Scientist: The target is SaV-like, with this sequence: MSGGHFNYKQIVLLDMADDIGSAIFNNDSTEKDMFGDNIGNRYSPETIAEFEKAVKALKLAYVYAQRIDWLLSGDDGEDSFHKRLQAQLGELK

The starting minibinder is: SLEILYEIRGLGNVYFIVKDGDEFYAFKVPEKKVTKNTPKLLAKLIKNLPKDARKYVVKIPEYIANYLLEFAKEHPDNAELIGAKFLAIIKKYQ

Predicted starting complex, target first:
Amino acid sequence: MSGGHFNYKQIVLLDMADDIGSAIFNNDSTEKDMFGDNIGNRYSPETIAEFEKAVKALKLAYVYAQRIDWLLSGDDGEDSFHKRLQAQLGELK
Amino acid sequence: SLEILYEIRGLGNVYFIVKDGDEFYAFKVPEKKVTKNTPKLLAKLIKNLPKDARKYVVKIPEYIANYLLEFAKEHPDNAELIGAKFLAIIKKYQ
Repeated sequence: MSGGHFNYKQIVLLDMADDIGSAIFNNDSTEKDMFGDNIGNRYSPETIAEFEKAVKALKLAYVYAQRIDWLLSGDDGEDSFHKRLQAQLGELK
Repeated sequence: SLEILYEIRGLGNVYFIVKDGDEFYAFKVPEKKVTKNTPKLLAKLIKNLPKDARKYVVKIPEYIANYLLEFAKEHPDNAELIGAKFLAIIKKYQ
């Protein structure tokens, strides 16, 4: 019910961030997932550092897109938009 | 027994709503990993949830499962919209 200006597609930003976070967490793993694929990619620390920057960027983009979606959809007014934006930006830390 | 109540392809994934007894689950399976064996895999996953299962399956309340089924019926030609709604619910319950 809430939002819908972007057809909820902004949620993909959060899903991508979580997927990259999983790749970071599992980088050194020797385990396989439920599909039989290796879950550890064994990338260098330098590459993983860029992944960590990407997670932050995607989560930030998600928060802005989500708040703007509610504002453009008429589910928020400007006061509520700013309050919720600051709260969600604070949660990213 | 396991029952697949709904299946939709969207946003690079295939989403399922699954009922097992009185319990309901939402699945997100990468489209490129879906095979003819996916229903068997889903049944196995529910009965024996591996530690990485939360990437792919969440338990949801019945009223959320019914909401998703009704949402899908209201938007029968918009798989992208349905997929985004399913993904949003899955992220909430992960």

Colleague: All structures and binding effects here come from computation, not from measurement.

Scientist: The first trial makes P30M, K55T, K91R and Q94N in the binder. Pro30 rests on target Phe35, Lys55 pairs with target Asp19, and Gln94 grazes target Asp18. Lys91 lies along target Ile11, Leu14 and Asp15, forming salt bridges to Asp15 and Asp18. What happens?

Colleague: It is predicted to bind far worse, so the starting design remains the incumbent. No reliable pose emerges, which leaves the responsible replacement unknown.

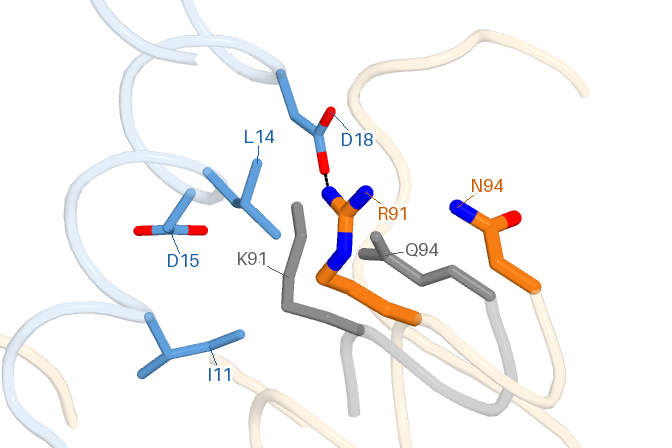
K91R and Q94N near target Ile11, Leu14, Asp15 and Asp18, with old side chains gray, new ones orange and target residues blue. In every panel, a dashed line is a polar contact in that particular model; the discussion ignores those that don't recur across predictions.

Scientist: What about N48L with K85L? Binder Asn48, in helix 1, has no lasting contact, while Lys85, in helix 4, leans on target Tyr8.

Colleague: The pair is computed to be unfavorable and is dropped. The binder's placement is too uncertain to show what either leucine does.

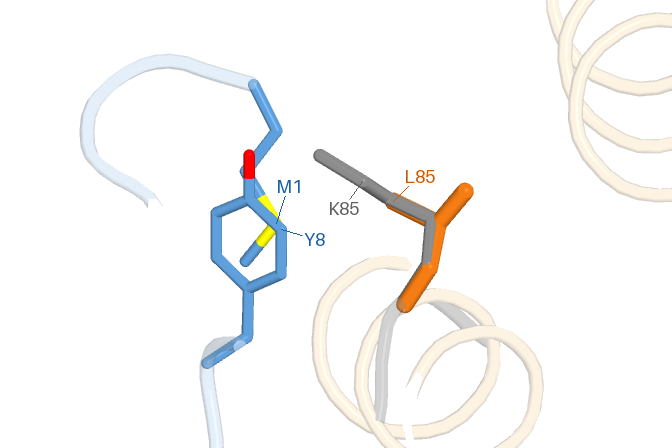
K85L beside target Met1 and Tyr8.

Scientist: Next come L45M and A84F. Binder Leu45 touches target Met34, and Ala84, in helix 4, touches target Tyr8.

Colleague: Predicted binding is about the same, so the incumbent stays. Met45 adds target Phe35, and Phe84 spreads over target Tyr8, Lys9 and Val12. Losses elsewhere may offset this: binder Leu11, Val29 and Lys33 let go of target Val12, Phe35 and Asp33, respectively.

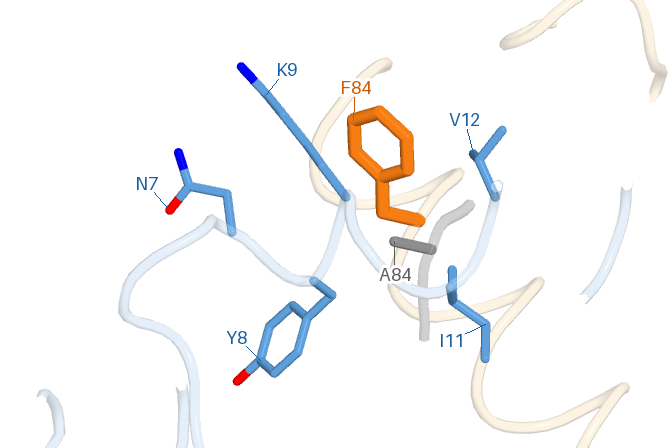
A84F among target Asn7, Tyr8, Lys9, Ile11 and Val12.

Scientist: And K85L with A88Y, both in helix 4? Lys85 sits against target Tyr8, and Ala88 only just reaches target Ile11.

Colleague: By the model, this design is about as likely to bind, and it is not kept. Leu85 covers target Met1 and Tyr8, and Tyr88 meets target Met1 and Ile11. The added contact brings no evident gain.

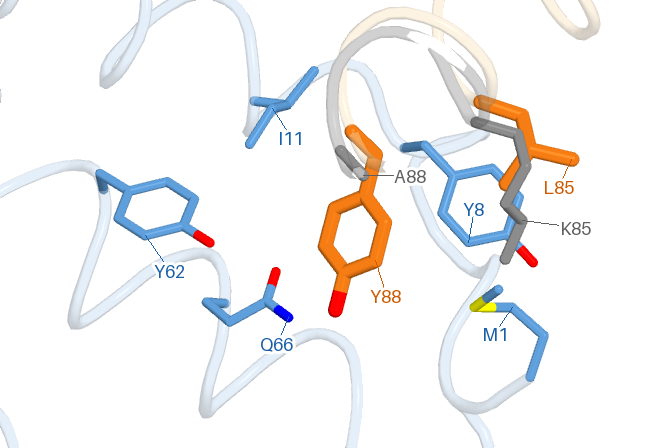
A88Y and K85L with target Met1, Tyr8, Ile11, Tyr62 and Gln66.

Scientist: How do K33Y, D52Y, K85L and Q94K fare? The binder's loop residue Lys33 bridges to target Asp33 and Asp37 and touches Phe35. Binder Asp52 skims target Asp33 and Met34, Lys85 meets target Tyr8, and Gln94 grazes target Asp18.

Colleague: The design is predicted to bind worse and is set aside. It has no dependable pose, so lost charge pairing at position 33 is only a possible cause.

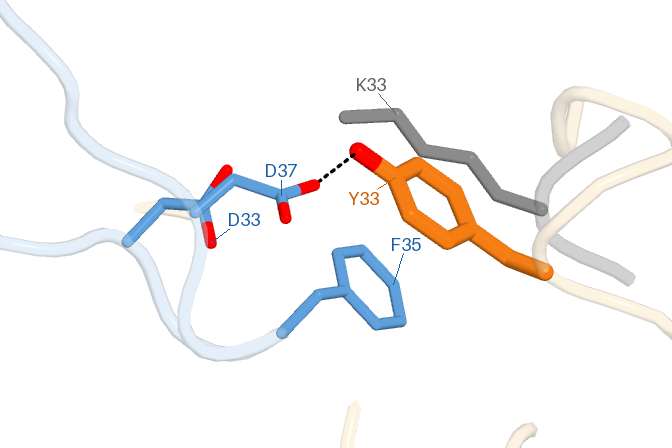
K33Y near target Asp33, Phe35 and Asp37.

Scientist: K36D and N78D alter binder loop residues that have no regular partner on the target. Does that matter?

Colleague: The pair is computed to be roughly neutral and is not carried forward. Neither aspartate engages the target, which probably explains why the added negative charge is tolerated.

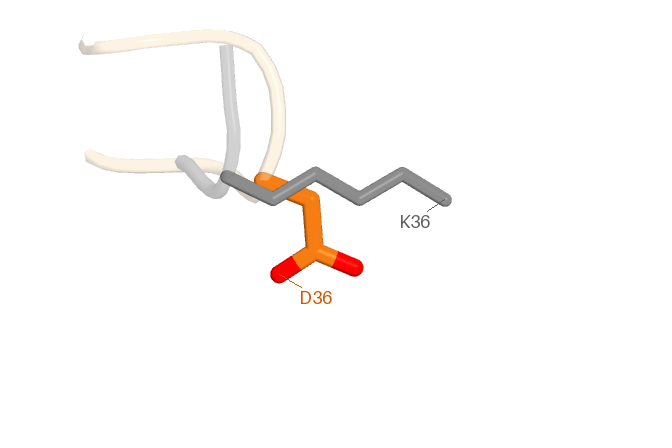
K36D, with no target residue close enough to draw.

Scientist: Then F16Y with A88Y. Binder Phe16, in strand 2, makes no stable target contact, and Ala88 brushes target Ile11.

Colleague: This design is predicted to bind better and becomes the incumbent. Tyr88 lies against target Met1 and Ile11, plausibly covering nonpolar surface that alanine leaves open, while Tyr16 stays out of contact. Yet A88Y made little difference alongside K85L, so the credit belongs to the pair.

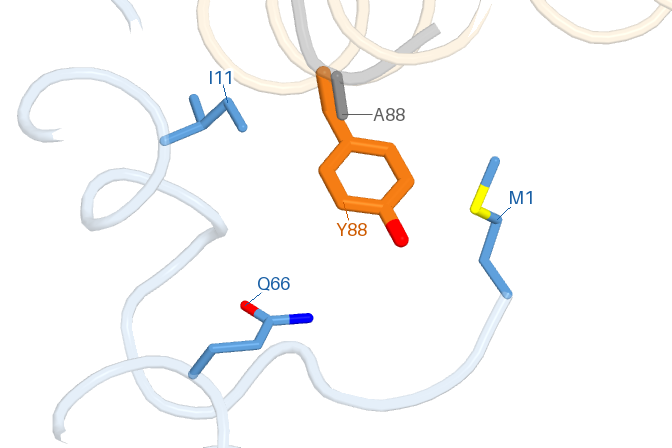
A88Y beside target Met1, Ile11 and Gln66.

Scientist: On that background, what do D52I, E80D, L87D and K91M do? Binder Asp52 skims target Asp33 and Met34, and Glu80 pairs with target Lys9. Leu87 covers target Ile11, Val12 and Asp15, and Lys91 bridges to target Asp15 and Asp18.

Colleague: They are computed to be strongly unfavorable and are discarded. With no trustworthy pose, the reason is conjecture: Asp87 would put negative charge by nonpolar residues and target Asp15, just as Met91 removes a neighboring positive charge.

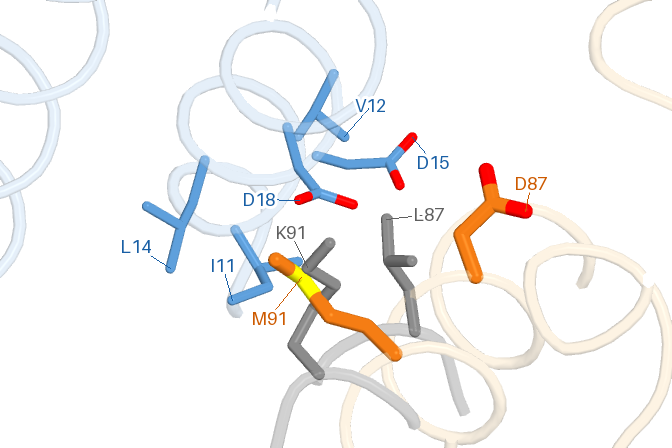
K91M and L87D with target Ile11, Val12, Leu14, Asp15 and Asp18.

Scientist: What of L45K and Y56I? Binder Leu45 contacts target Met34, and Tyr56, in helix 2, contacts target Met34 and Phe35.

Colleague: The result is less likely to bind, by the model, so the incumbent stands. Both new side chains reach Met34, but Ile56 misses Phe35. Losing the ring, or bringing charge to this greasy patch, could be the cost.

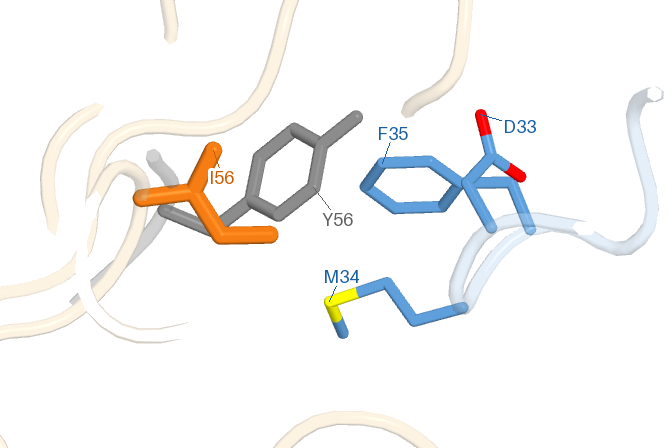
Y56I near target Asp33, Met34 and Phe35.

Scientist: The next trial combines L11G, K32S, Y56F and L81F. In the binder's loops, Leu11 touches target Val12 and Lys32 has no settled partner. Tyr56 meets target Met34 and Phe35, and Leu81 meets target Asn7 and Tyr8.

Colleague: It is predicted to bind worse and is dropped. The phenylalanines preserve the old contacts, but Gly11 loses Val12, and binder Glu80 loses its salt bridge to target Lys9. Glycine may also loosen the loop, though its effect is not isolated.

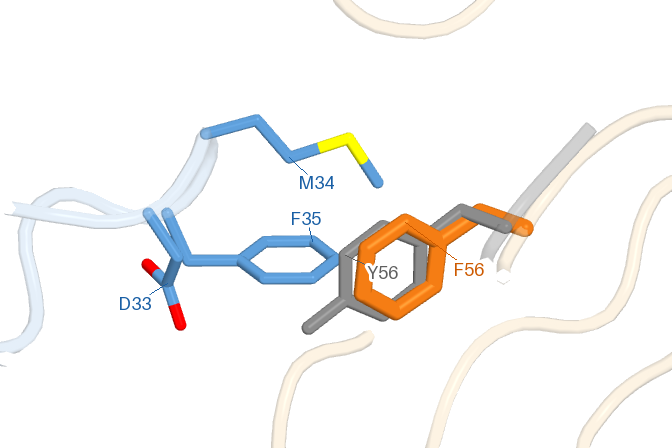
Y56F beside target Asp33, Met34 and Phe35.

Scientist: And D52N, K85E, Y88A and K91R? Binder Asp52 skims target Asp33 and Met34, Lys85 touches target Tyr8, and Tyr88 covers target Met1 and Ile11. Lys91 spans target Ile11, Leu14, Asp15 and Asp18.

Colleague: The set is computed to be unfavorable and is not kept. The binder shifts: Asn52 hydrogen-bonds to the backbone of target Lys32 and touches target Ile39, while Glu85 moves to target Met1. Ala88 hardly reaches Ile11, and Arg91 retains only Leu14 and Asp18. The gains at position 52 apparently fail to repay the losses along helix 4.

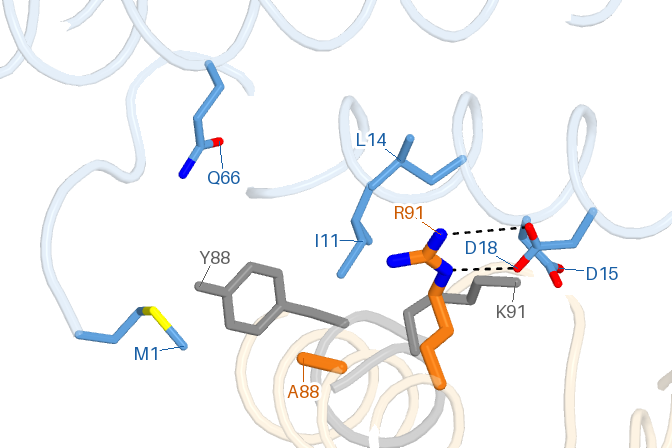
K91R and Y88A with target Met1, Ile11, Leu14, Asp15, Asp18 and Gln66.

Scientist: Now R9E, L45M, N48L and A84F. Binder Arg9, in strand 1, and Asn48 lack lasting contacts. Leu45 touches target Met34, and Ala84 touches target Tyr8.

Colleague: By the model, this design is more likely to bind, and it becomes the incumbent. Binder Met45, Leu48 and Lys44 gather around target Met34, and Phe84 covers target Tyr8, Lys9 and Val12. Tyr88 now touches Tyr8 and hydrogen-bonds to target Gln66, while Glu9 stays out of contact. Binder Leu11, Val29 and Lys33 again release target Val12, Phe35 and Asp33.

Fuller burial of Met34 and Tyr8 is a plausible reason. Still, L45M with A84F was neutral earlier, and N48L belonged to an unfavorable pair, so no single replacement can claim the gain.

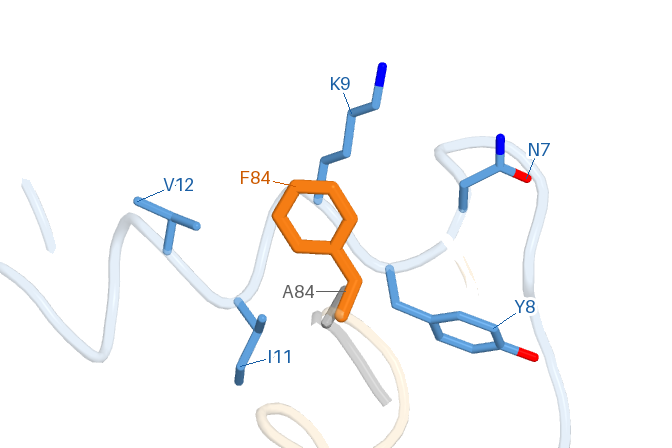
A84F with target Asn7, Tyr8, Lys9, Ile11 and Val12.

Scientist: From there, what about K28R, M45A, K85L and Y88Q? Binder Lys28, in strand 3, pairs with target Asp15, Met45 touches target Met34, and Lys85 touches target Tyr8. Tyr88 engages target Tyr8, Ile11 and Gln66.

Colleague: This one is predicted to bind far worse and is discarded. Arg28 and Ala45 keep their partners, but Leu85 disengages, and Gln88 merely grazes Tyr8 and Ile11, without the hydrogen bond. Binder Lys44 and Leu48 also leave Met34. Thinner packing in both regions probably outweighs new contacts with target Phe35 and Asp19.

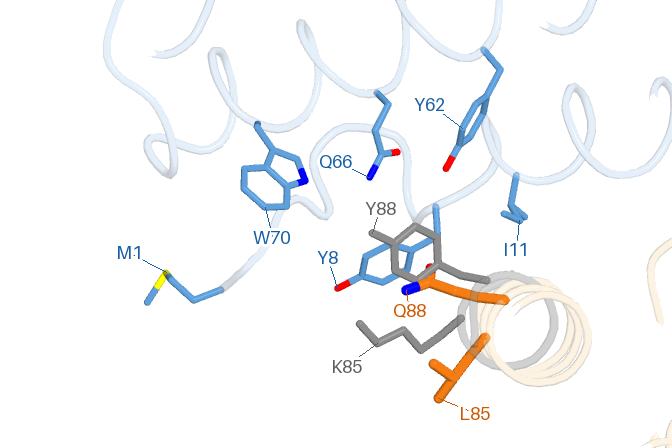
Y88Q and K85L near target Met1, Tyr8, Ile11, Tyr62, Gln66 and Trp70.

Scientist: How about K28R, M45W, D52R and F71W? Binder Lys28 pairs with target Asp15, and Met45 meets target Met34. Asp52 skims target Asp33, and Phe71, in helix 3, brushes target Tyr8.

Colleague: Together they are computed to be highly unfavorable, so the incumbent stays. Arg28 holds the salt bridge, Trp45 covers target Met34 and Phe35, Arg52 grazes Met34, and Trp71 settles against Tyr8. Binder Lys44 leaves Met34, but the contacts do not explain so large a drop.

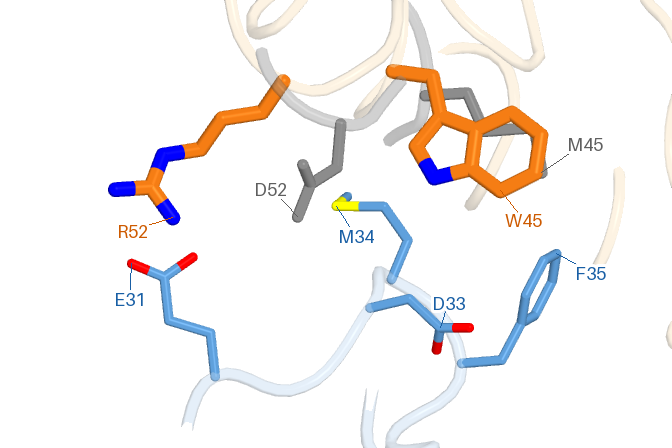
M45W and D52R beside target Glu31, Asp33, Met34 and Phe35.

Scientist: Next are Y56F and K85E. Binder Tyr56 rests on target Met34 and Phe35, and Lys85 on target Tyr8.

Colleague: The model makes this design far less likely to bind, and it is dropped. Phe56 keeps only Phe35. Glu85 still touches Tyr8, but binder Tyr88 loses target Tyr8 and Gln66. Since Phe56 reached Met34 in an earlier trial, the missing hydroxyl need not be the cause; the charge reversal may disturb helix 4's fit.

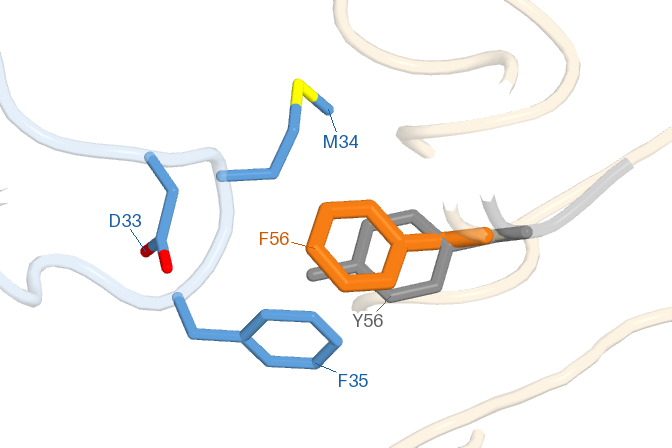
Y56F with target Asp33, Met34 and Phe35.

Scientist: What follows from M45L, Y67M, L81T and K85W? Binder Met45 contacts target Met34, and Tyr67, in helix 3, contacts target Met1. Leu81 lies on target Asn7 and Tyr8, and Lys85 shares Tyr8.

Colleague: The design is predicted to bind much worse and is not kept. Leu45 holds Met34 and Trp85 covers Met1 and Tyr8, but Met67 loses contact and Thr81 scarcely reaches its partners. Binder Tyr88 again loses target Tyr8 and Gln66, suggesting a poorer fit around Tyr8 despite the tryptophan's size.

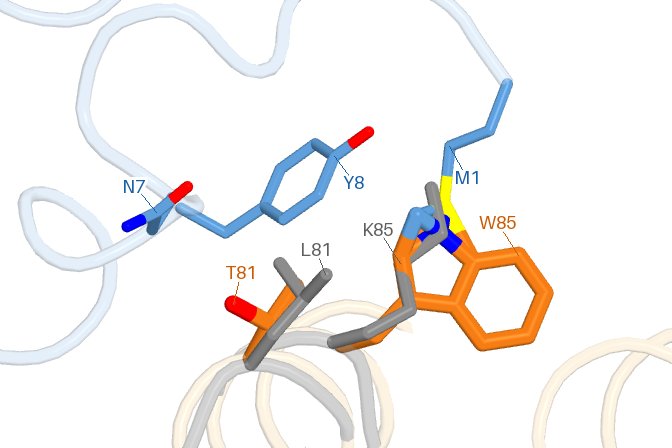
K85W and L81T near target Met1, Asn7 and Tyr8.

Scientist: And I64F with K85W? Binder Ile64, in helix 3, has no regular target partner, while Lys85 touches target Tyr8.

Colleague: That pair is computed to be very unfavorable, and the incumbent stands. No convincing pose is available to explain it. Either larger ring might crowd its surroundings.

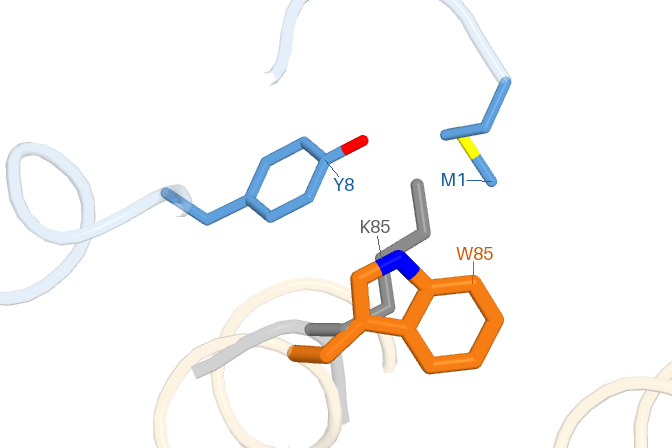
K85W beside target Met1 and Tyr8.

Scientist: What about L48I and K91L? Binder Leu48 meets target Met34. Lys91 runs along target Ile11 and Leu14 and pairs with target Asp15 and Asp18.

Colleague: By the model, the design is much less likely to bind, so it is set aside. Ile48 and Leu91 preserve the packing, but leucine cannot form salt bridges. That is a likely cost, although binder Lys44 also loses Met34, and Tyr88 loses target Tyr8 and Gln66.

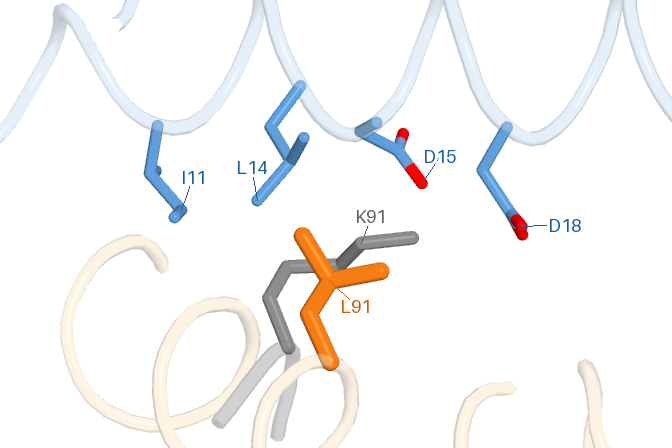
K91L among target Ile11, Leu14, Asp15 and Asp18.

Scientist: How do L41M and I89M fare? Binder Leu41, in helix 1, lightly touches target Met34 and Phe35, and Ile89, in helix 4, grazes target Met1.

Colleague: Predicted binding is essentially unchanged, and neither is kept. Met41 only brushes Phe35, while Met89 settles against Met1. These positions seem peripheral enough to tolerate another nonpolar side chain.

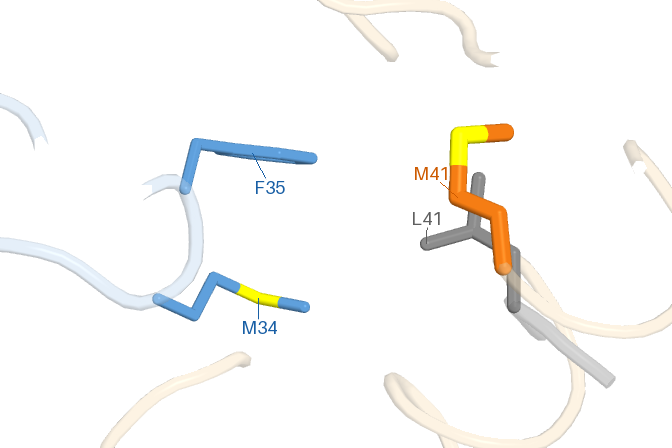
L41M near target Met34 and Phe35.

Scientist: Which design is best overall?

Colleague: The one carrying R9E, F16Y, L45M, N48L, A84F and A88Y. It is predicted to bind far better than the start, with moderate confidence in the modelled interface. Its sequence is: SLEILYEIEGLGNVYYIVKDGDEFYAFKVPEKKVTKNTPKLLAKMIKLLPKDARKYVVKIPEYIANYLLEFAKEHPDNAELIGFKFLYIIKKYQ

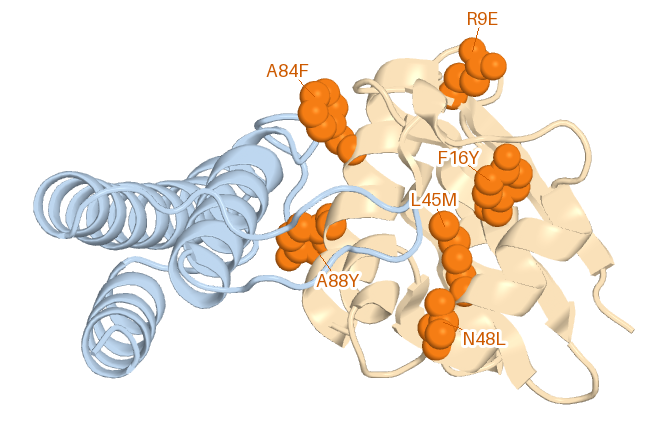
The final complex, with the target pale blue, the binder pale orange and side chains that differ from the start as orange spheres.

Scientist: So what does this target want from a binder?

Colleague: The predictions favor nonpolar and aromatic side chains along binder helix 4. Leu81, Phe84, Leu87 and Tyr88 together cover target Tyr8, Ile11 and Val12, and the tyrosine also hydrogen-bonds to target Gln66. The target loop bearing Met34 and Phe35 suits a nonpolar cradle, here binder Met45, Leu48 and Tyr56. Positive charges face the target's acids: binder Lys28 at Asp15, Lys91 at Asp15 and Asp18, and Lys33 at Asp37.

The predictions disfavor designs that replace binder Lys91, shrink Tyr88, put an acid at 85 or 87, or put tryptophan at 85. Every design that changes Tyr56 also falls behind, and extra bulk alone is no assurance of a gain. Because the replacements come in groups, these preferences are firmer for combinations than for any single position.